# Nanobody mutations against a Chloroflexota L-rhamnose mutarotase

The target is L-rhamnose mutarotase from a Chloroflexota bacterium: MRHALCGPSLPGAAPPPPTHRGRAYPFRKQTPTLPVNAVKIGLHTQLKPGAEERYEEYHRAVWPEVLEGIRRVGITKYVIFRDGPDLFHYIECDDYDRAIAELARSPLNQSWEAEMAPMTTVAHDFSGKGSDRMSLIFDL

The starting nanobody, numbered sequentially along its chain, is: QVQLQESGGGLVQAGGSLRLSCAASGNPVSYYIHGWYRQAPGKEREFVAAIFTTGSIHYADSVKGRFTISRDNAKNTVYLQMNSLKPEDTAVYYCASGGGRYWGQGTQVTVSS

Computed backbone of the complex, before any changes:
């Protein structure tokens, strides 16, 4: 969890990262007080028996470029719950279909998914068919 | 549990070459993703290169064509071959492993113009 991110909380620094490797800042107008409705996505994937510890090890400190890639496509929250072999992902983003399409084309995401594949019997579906999607039935 | 030890840094003239080594102990280097990062004074740590357990390799745009990451399973070591070095490559170079969980102490690379 937080401790897996390499020691102490950052020493209060929240400096804006420099630009996207020399690119200009987004031109997006200042956000109003009403947020754009984030899409809330639930996914169900599944581990092979015995893969739990290695899967969790990978997720205690996810490779930083993978995290950056996830944020770049507009995913703003991503949590994973495990119950036995079952994994339940909760994601918030502005446009999930676009985000998945961008990740599917990303060589880095492809390498990460290939790293995860030996541990799963049901993988995250990047095809756009939504075979891993759960229905959202209540949103307080 | 995994320990990483960098070596091979030093002072080199622009256009020159260095090979950095990252000796791992604990688990085989083929067991984790390994990578190199660098940090210049006053700058954020930046990605340089990574090699995945599958053998897939990724580079930052700024080093593509000049740097090569590789691993030697027999020596349990990951390498970064740096060619055509530029003054802007000057930084402390860090080896990283295990999804970014394990980091070495860093080795200084200084490229003089």
């Amino acid at each position: 969890m937080r401790h897996a991110l390499c020691g102490p909380s950052l020493p209060g620094a929240a400096p804006p990262p420099p630009t996207h490797r020399g690119r200009a800042y987004p031109f997006r107008k200042q956000t109003p007080t009403l947020p754009v409705n984030a899409v809330k996505i639930g996914l169900h994937t599944q581990l092979k028996p015995g893969a739990e510890e290695r899967y969790e090890e990978y997720h205690r400190a996810v490779w930083p470029e993978v995290l950056e890639g996830i944020r770049r496509v507009g995913i703003t929250k991503y949590v994973i719950f495990r119950d036995g072999p079952d994994l339940f992902h909760y994601i918030e983003c502005d446009d999930y279909d676009r985000a998945i399409a961008e990740l599917a084309r990303s060589p880095l995401n492809q390498s990460w998914e290939a790293e995860m594949a030996p541990m799963t019997t049901v993988a995250h579906d990047f095809s756009g068919k939504g075979s891993d999607r759960m229905s959202l039935i209540f949103d307080l | 549990q995994v320990q990483l030890q960098e070596s091979g840094g030093g002072l080199v003239q622009a256009g020159g070459s260095l090979r950095l080594s990252c000796a791992a102990s604990g688990n085989p280097v083929s067991y984790y993703i390994h990578g190199w990062y660098r940090q210049a004074p006053g700058k954020e740590r930046e990605f340089v290169a990574a090699i995945f357990t599958t053998g897939s390799i990724h580079y930052a745009d700024s080093v593509k064509g000049r740097f090569t990451i590789s691993r030697d399973n027999a020596k349990n070591t990951v390498y970064l071959q740096m060619n055509s070095l530029k003054p802007e490559d000057t930084a402390v170079y860090y080896c990283a492993s295990g999804g970014g969980r394990y980091w070495g102490q860093g080795t200084q690379v200084t490229v003089s113009s």

All structures and binding outcomes here are computed predictions, and none has been tested by experiment.

## Gly100→Glu

The Gly100→Glu variant is predicted to bind the target less tightly than the starting nanobody, which serves as the template. Gly100, in CDR3, only grazes the target's Ala61 and Trp63. Glutamate makes similarly faint contact with the target's Arg60 and Ala61, forms no salt bridge, and comes with a different binding pose. The loop may depend on glycine's backbone freedom, and the mutation is dropped.

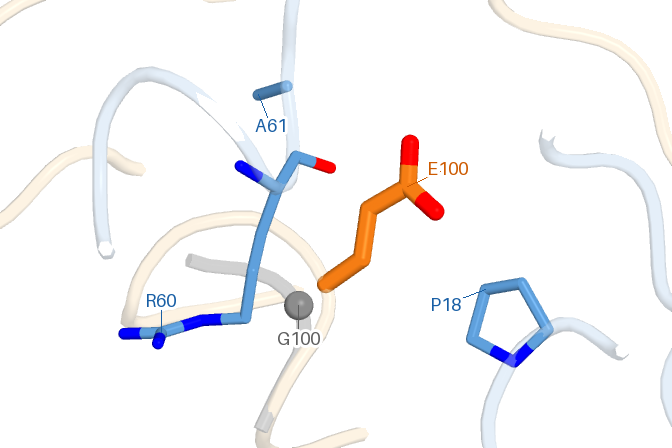
Gly100→Glu near the target's Pro18, Arg60 and Ala61, with the old binder laid onto the new pose, the old side chain in gray, the new one in orange and target residues in blue. Dashes in these pictures mark polar contacts in a single prediction; the discussion ignores those that don't recur across predictions.

## Tyr32→Ser

Set against the template, the Tyr32→Ser variant shows essentially the same predicted binding. Tyr32, in CDR1, lies against the target's Glu57 and hydrogen bonds to it. The much smaller serine gives up both interactions and merely brushes the target's Arg54, Tyr58 and Glu115. The Glu57 contact therefore seems dispensable in this template, but nothing is gained by removing it, and tyrosine stays.

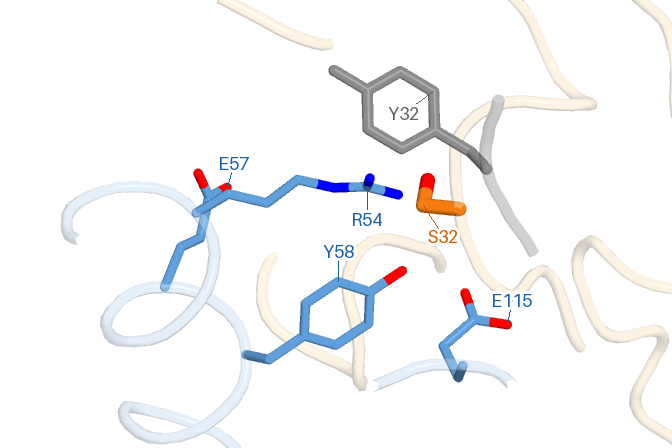
Tyr32→Ser with the target's Arg54, Glu57, Tyr58 and Glu115.

## Thr53→His

Thr53→His is predicted to be a much weaker binder than the template. Thr53, in CDR2, holds the target's Glu115 through both backbone and side-chain hydrogen bonds while resting against it. With histidine, no reliable binding pose emerges. A small hydroxyl side chain can bond to a carboxylate while letting the backbone come close, a geometry the bulkier ring probably cannot reproduce. Threonine is retained.

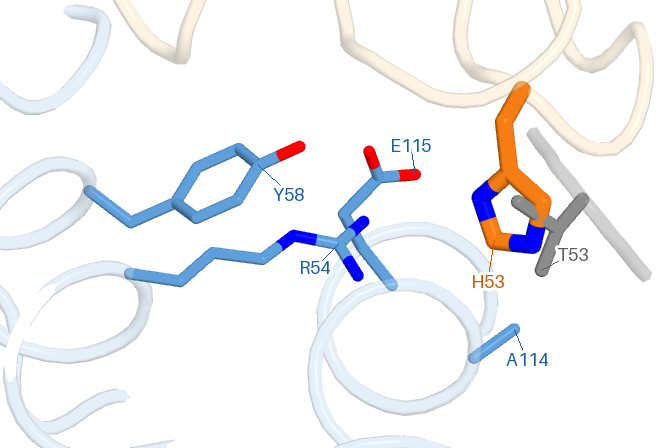
Thr53→His with the target's Arg54, Tyr58, Ala114 and Glu115.

## Thr53→Pro

In the Thr53→Pro variant, predicted recognition of the target is far poorer than in the template. Again the complex has no dependable pose. Proline is compact, but it has neither a backbone NH nor a hydroxyl to donate to the target's Glu115, and it restricts the loop's shape. Small size alone appears insufficient here, and the template is unchanged.

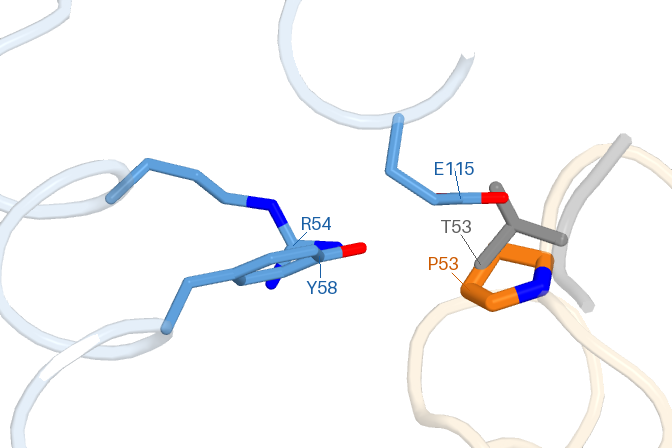
Thr53→Pro with the target's Arg54, Tyr58 and Glu115.

## Tyr31→Arg

The modelled complex with the Tyr31→Arg variant is tighter than that with the template. Tyr31, in CDR1, leans on the target's Arg54 and hydrogen bonds to it through both side chain and backbone. Arginine keeps only the backbone bond and places a positive charge near another positive charge, so the local contacts do not explain the gain.

The pose also shifts: the binder's Thr54 gains a backbone hydrogen bond to the target's Glu115, while the binder's Ile33 loses its packing against the target's Tyr58. The benefit may come from this repositioning. The variant becomes the template.

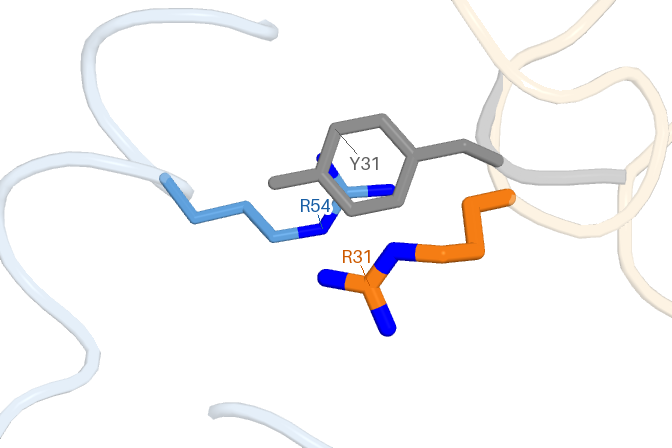
Tyr31→Arg beside the target's Arg54.

## Tyr32→Lys

Compared with the new template, the Tyr32→Lys variant has inferior predicted binding. In this template, the binder's Tyr32 hydrogen bonds to the target's Arg54 and rests on its Glu57. Lysine replaces these contacts with a salt bridge to Glu57, but the pose moves and the binder's Thr54 loses its backbone bond to the target's Glu115.

Since serine was tolerated earlier, the cost may lie less in losing the ring than in adding a long, positive side chain beside the binder's Arg31 and near the target's Arg54. Lysine is not kept.

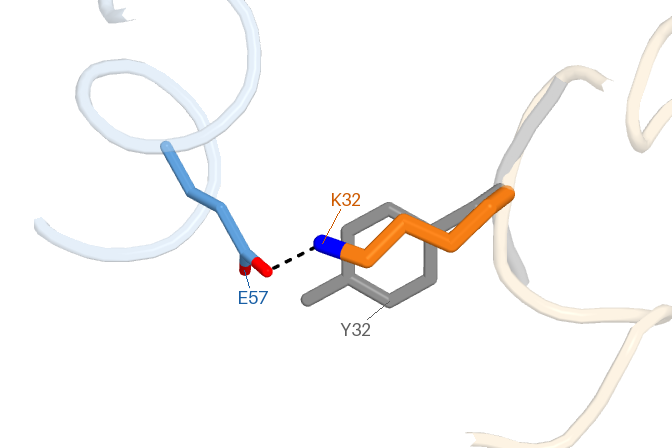
Tyr32→Lys with the target's Glu57, the old binder laid onto the new pose.

## Ile33→Thr

As a variant of the template, Ile33→Thr is expected to be a far weaker binder. Ile33, in CDR1, nestles against the target's Trp63, Trp112 and Glu115, where its hydrocarbon side chain suits the two indole rings. Threonine keeps the branching but is shorter and polar, and the variant has no trustworthy pose. The likely cost is lost nonpolar contact with the tryptophans, and isoleucine remains.

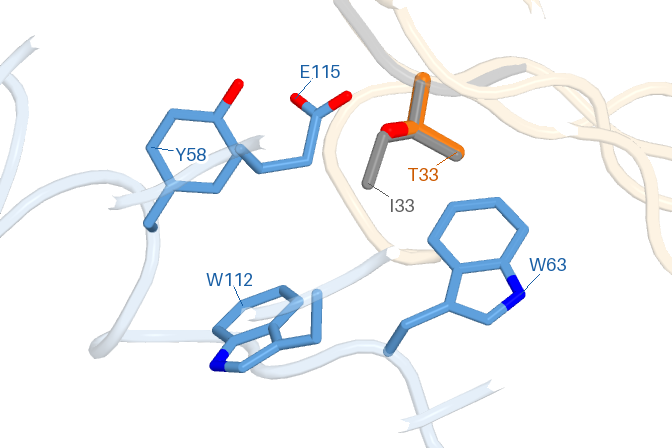
Ile33→Thr laid onto the earlier design's pose, with the target's Tyr58, Trp63, Trp112 and Glu115.

## Ile33→Ser

With Ile33→Ser, computed recognition of the target falls far below that of the template. Serine touches and hydrogen bonds to the target's Trp63, and its backbone bonds to the target's Tyr58 and Glu115. However, isoleucine's packing against the target's Trp112 and Glu115 is gone.

The pose shifts too. The binder's Tyr32 moves from the target's Glu57 to Tyr58, and the binder's Tyr37 from the target's Glu65 to Pro64. The binder's Phe47 reaches the target's Trp63, while the binder's Thr54 leaves the target's Ala114. Extra hydrogen bonds apparently cannot replace a good hydrophobic fit, and the mutation is discarded.

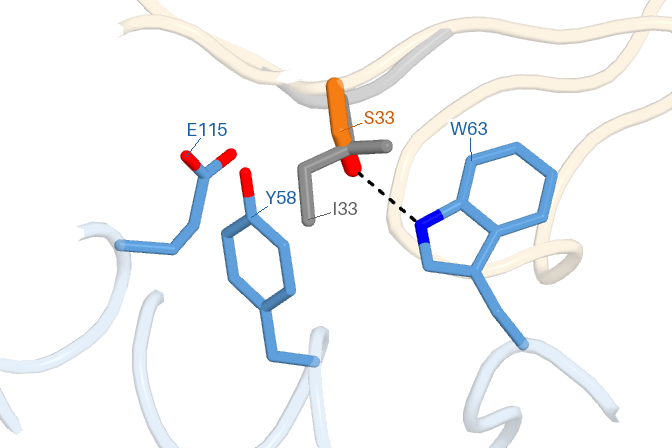
Ile33→Ser with the target's Tyr58, Trp63 and Glu115, the old binder laid onto the new pose.

## Thr53→Arg

The Thr53→Arg variant is predicted to bind much less tightly than the template. Arginine could in principle pair with the target's Glu115, yet no credible pose is obtained in place of threonine's close, hydrogen-bonded fit. Together with histidine and proline, this suggests that the site needs a short donor side chain and an available backbone NH, for which opposite charge is no substitute. Threonine stays.

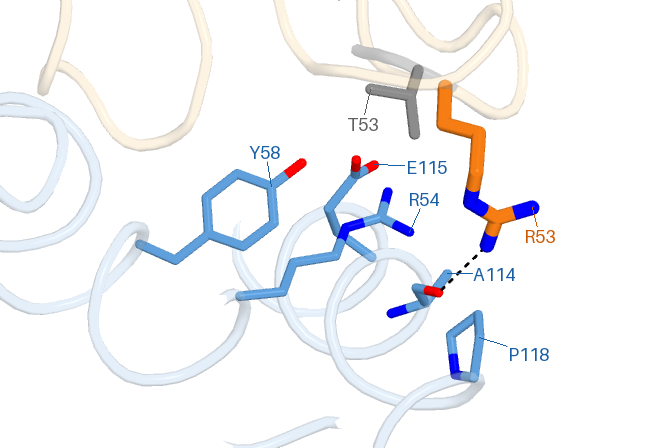
Thr53→Arg with the target's Arg54, Tyr58, Ala114, Glu115 and Pro118.

## Arg101→Ile

Set against the template, the Arg101→Ile variant shows superior predicted binding. Arg101, in CDR3, sits close to the like-charged Arg60 of the target. Isoleucine removes that pairing and settles onto the target's Ala61, Trp63 and Pro64, a nonpolar loop surface well suited to an aliphatic side chain.

As the pose adjusts, the binder's Ala96 gains contact with the target's Trp63. Two hydrogen bonds disappear, from the backbone of the binder's Thr54 to the target's Glu115 and from the binder's Ser56 to the target's Ser111. Better packing and relief of repulsion plausibly outweigh them. This variant, carrying Arg31 and Ile101, becomes the template.

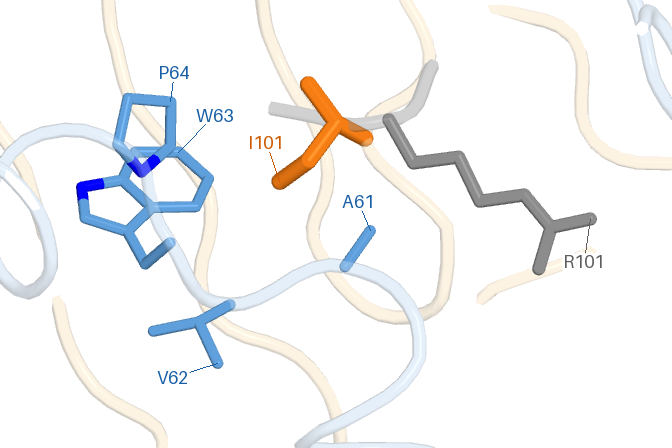
Arg101→Ile with the target's Ala61, Val62, Trp63 and Pro64, the old binder laid onto the new pose.

## Ile101→Thr

Ile101→Thr is modelled as a much weaker binder than the template. Threonine abandons isoleucine's contacts with the target's Ala61, Trp63 and Pro64, instead touching the target's Arg60 and hydrogen bonding to the backbone of its Glu57.

In the shifted pose, the binder's Tyr32 loses its hydrogen bond to the target's Glu57 and leans on the target's Arg54. The binder's Ile33 gains a backbone bond to the target's Glu115, and the binder's Phe47 meets the target's Trp63. Threonine is uncharged too, so the result suggests that isoleucine's value lies in nonpolar packing beyond any removal of charge. Isoleucine is kept.

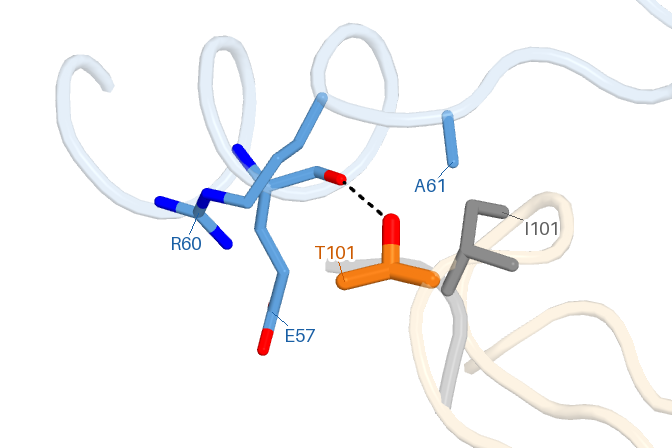
Ile101→Thr with the target's Glu57, Arg60 and Ala61, the old binder laid onto the new pose.

## Ile33→Trp

In the Ile33→Trp variant, predicted recognition is far poorer than in the template. Where isoleucine fits against the target's Trp63, Trp112 and Glu115, tryptophan yields no reliable pose. It is largely nonpolar but probably too bulky for the space. Alongside threonine and serine, this points to a requirement for both hydrophobicity and moderate size. The template stands.

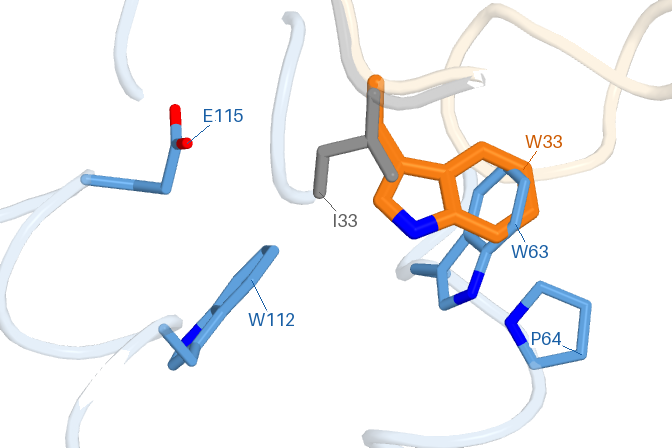
Ile33→Trp laid onto the earlier design's pose, with the target's Trp63, Pro64, Trp112 and Glu115.

## Tyr32→Arg

The modelled complex with the Tyr32→Arg variant is much weaker than that with the template. The binder's Tyr32 here rests on the target's Glu57 and hydrogen bonds to it. Arginine forms a salt bridge with that residue, but the pose shifts and the binder's Ile101 loses contact with the target's Trp63 and Pro64. As with lysine, the ion pair seems to come at the expense of more useful contacts elsewhere. Tyrosine is retained.

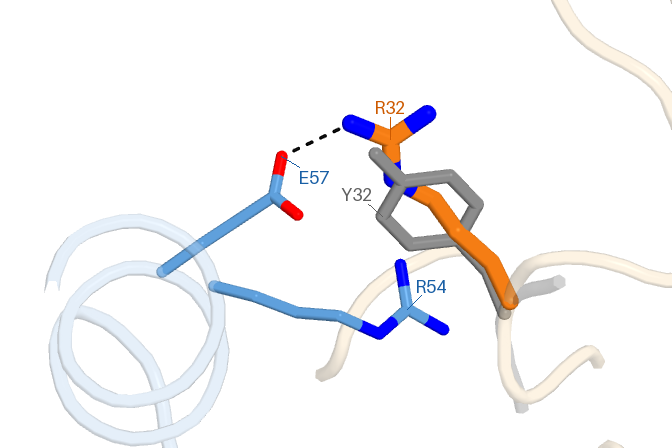
Tyr32→Arg with the target's Arg54 and Glu57.

## Gly100→Pro

Compared with the template, the Gly100→Pro variant has greatly inferior predicted binding. Glycine only skims the target's Ala61, whereas proline presses against the target's Trp63. In the altered pose, however, the binder's Ala96 loses Trp63 and the binder's Ile101 loses Ala61.

The binder's Tyr32 also trades its hydrogen bond to the target's Glu57 for packing on the target's Arg54. New contacts from the binder's Phe47 to the target's Trp63, and from the binder's Ser56 to the target's Ser111, do not compensate. Taken with the glutamate result, this suggests that glycine lets CDR3 position its neighbors well, and it stays.

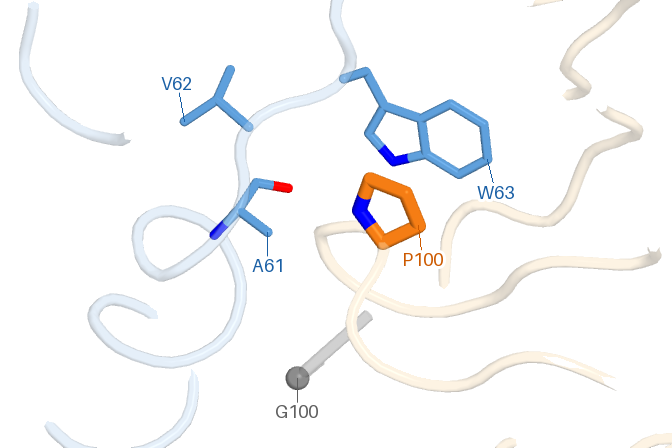
Gly100→Pro with the target's Ala61, Val62 and Trp63, the old binder laid onto the new pose.

## Tyr59→Arg

Tyr59→Arg is predicted to be about as effective a binder as the template. Neither side chain at this CDR2 position makes lasting contact with the target. The pose shifts, but the neutral result fits a position outside the interface. The mutation is not carried forward.

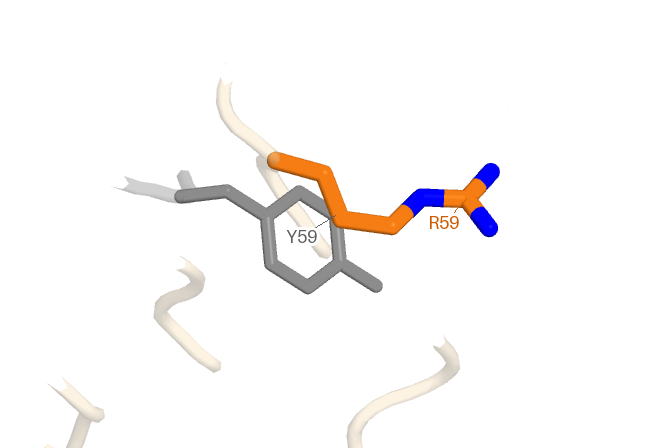
Tyr59→Arg, with no target residue close enough to be drawn.

## The design with Tyr31→Arg and Arg101→Ile

The best design overall carries these two mutations. Its predicted binding is far better than that of the starting nanobody, although confidence in the modelled interface is only moderate.

Its sequence is: QVQLQESGGGLVQAGGSLRLSCAASGNPVSRYIHGWYRQAPGKEREFVAAIFTTGSIHYADSVKGRFTISRDNAKNTVYLQMNSLKPEDTAVYYCASGGGIYWGQGTQVTVSS

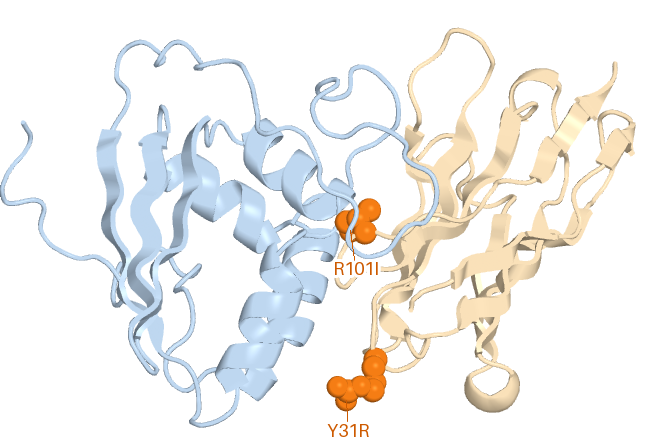
The whole complex, with the target in pale blue, the binder in pale orange, and the side chains of Arg31 and Ile101 as orange spheres.

## What the predictions favor against this target

The predictions favor nonpolar coverage of the target's Trp63 and its surroundings. On the binder, position 33 calls for a medium-sized aliphatic side chain between the target's Trp63 and Trp112, and position 101 for one across the target's Ala61, Trp63 and Pro64. Isoleucine serves at both. The binder's Thr53 supplies the main polar anchor, with a small hydroxyl side chain and backbone bonded to the target's Glu115. Glycine is preferred at binder position 100. Arginine is favored over tyrosine at 31, though its contacts do not show why.

Other binder residues complete the modelled interface but were never varied. Tyr37, Ala50 and Ala96 surround the target's Trp63, and Phe47 meets the target's Glu65. The binder's Phe52, Thr54 and His58 cover the target helix running from Pro107 to Glu115.

The predictions disfavor small polar or very bulky residues at binder position 33, large side chains or proline at 53, glutamate or proline at 100, and arginine or threonine at 101. Position 32 tolerates serine in the starting design, but lysine and arginine fare worse in later templates despite pairing with the target's Glu57. A new salt bridge or hydrogen bond appears to be worth little here if it disturbs the packing around the target's tryptophans or the hold on its Glu115.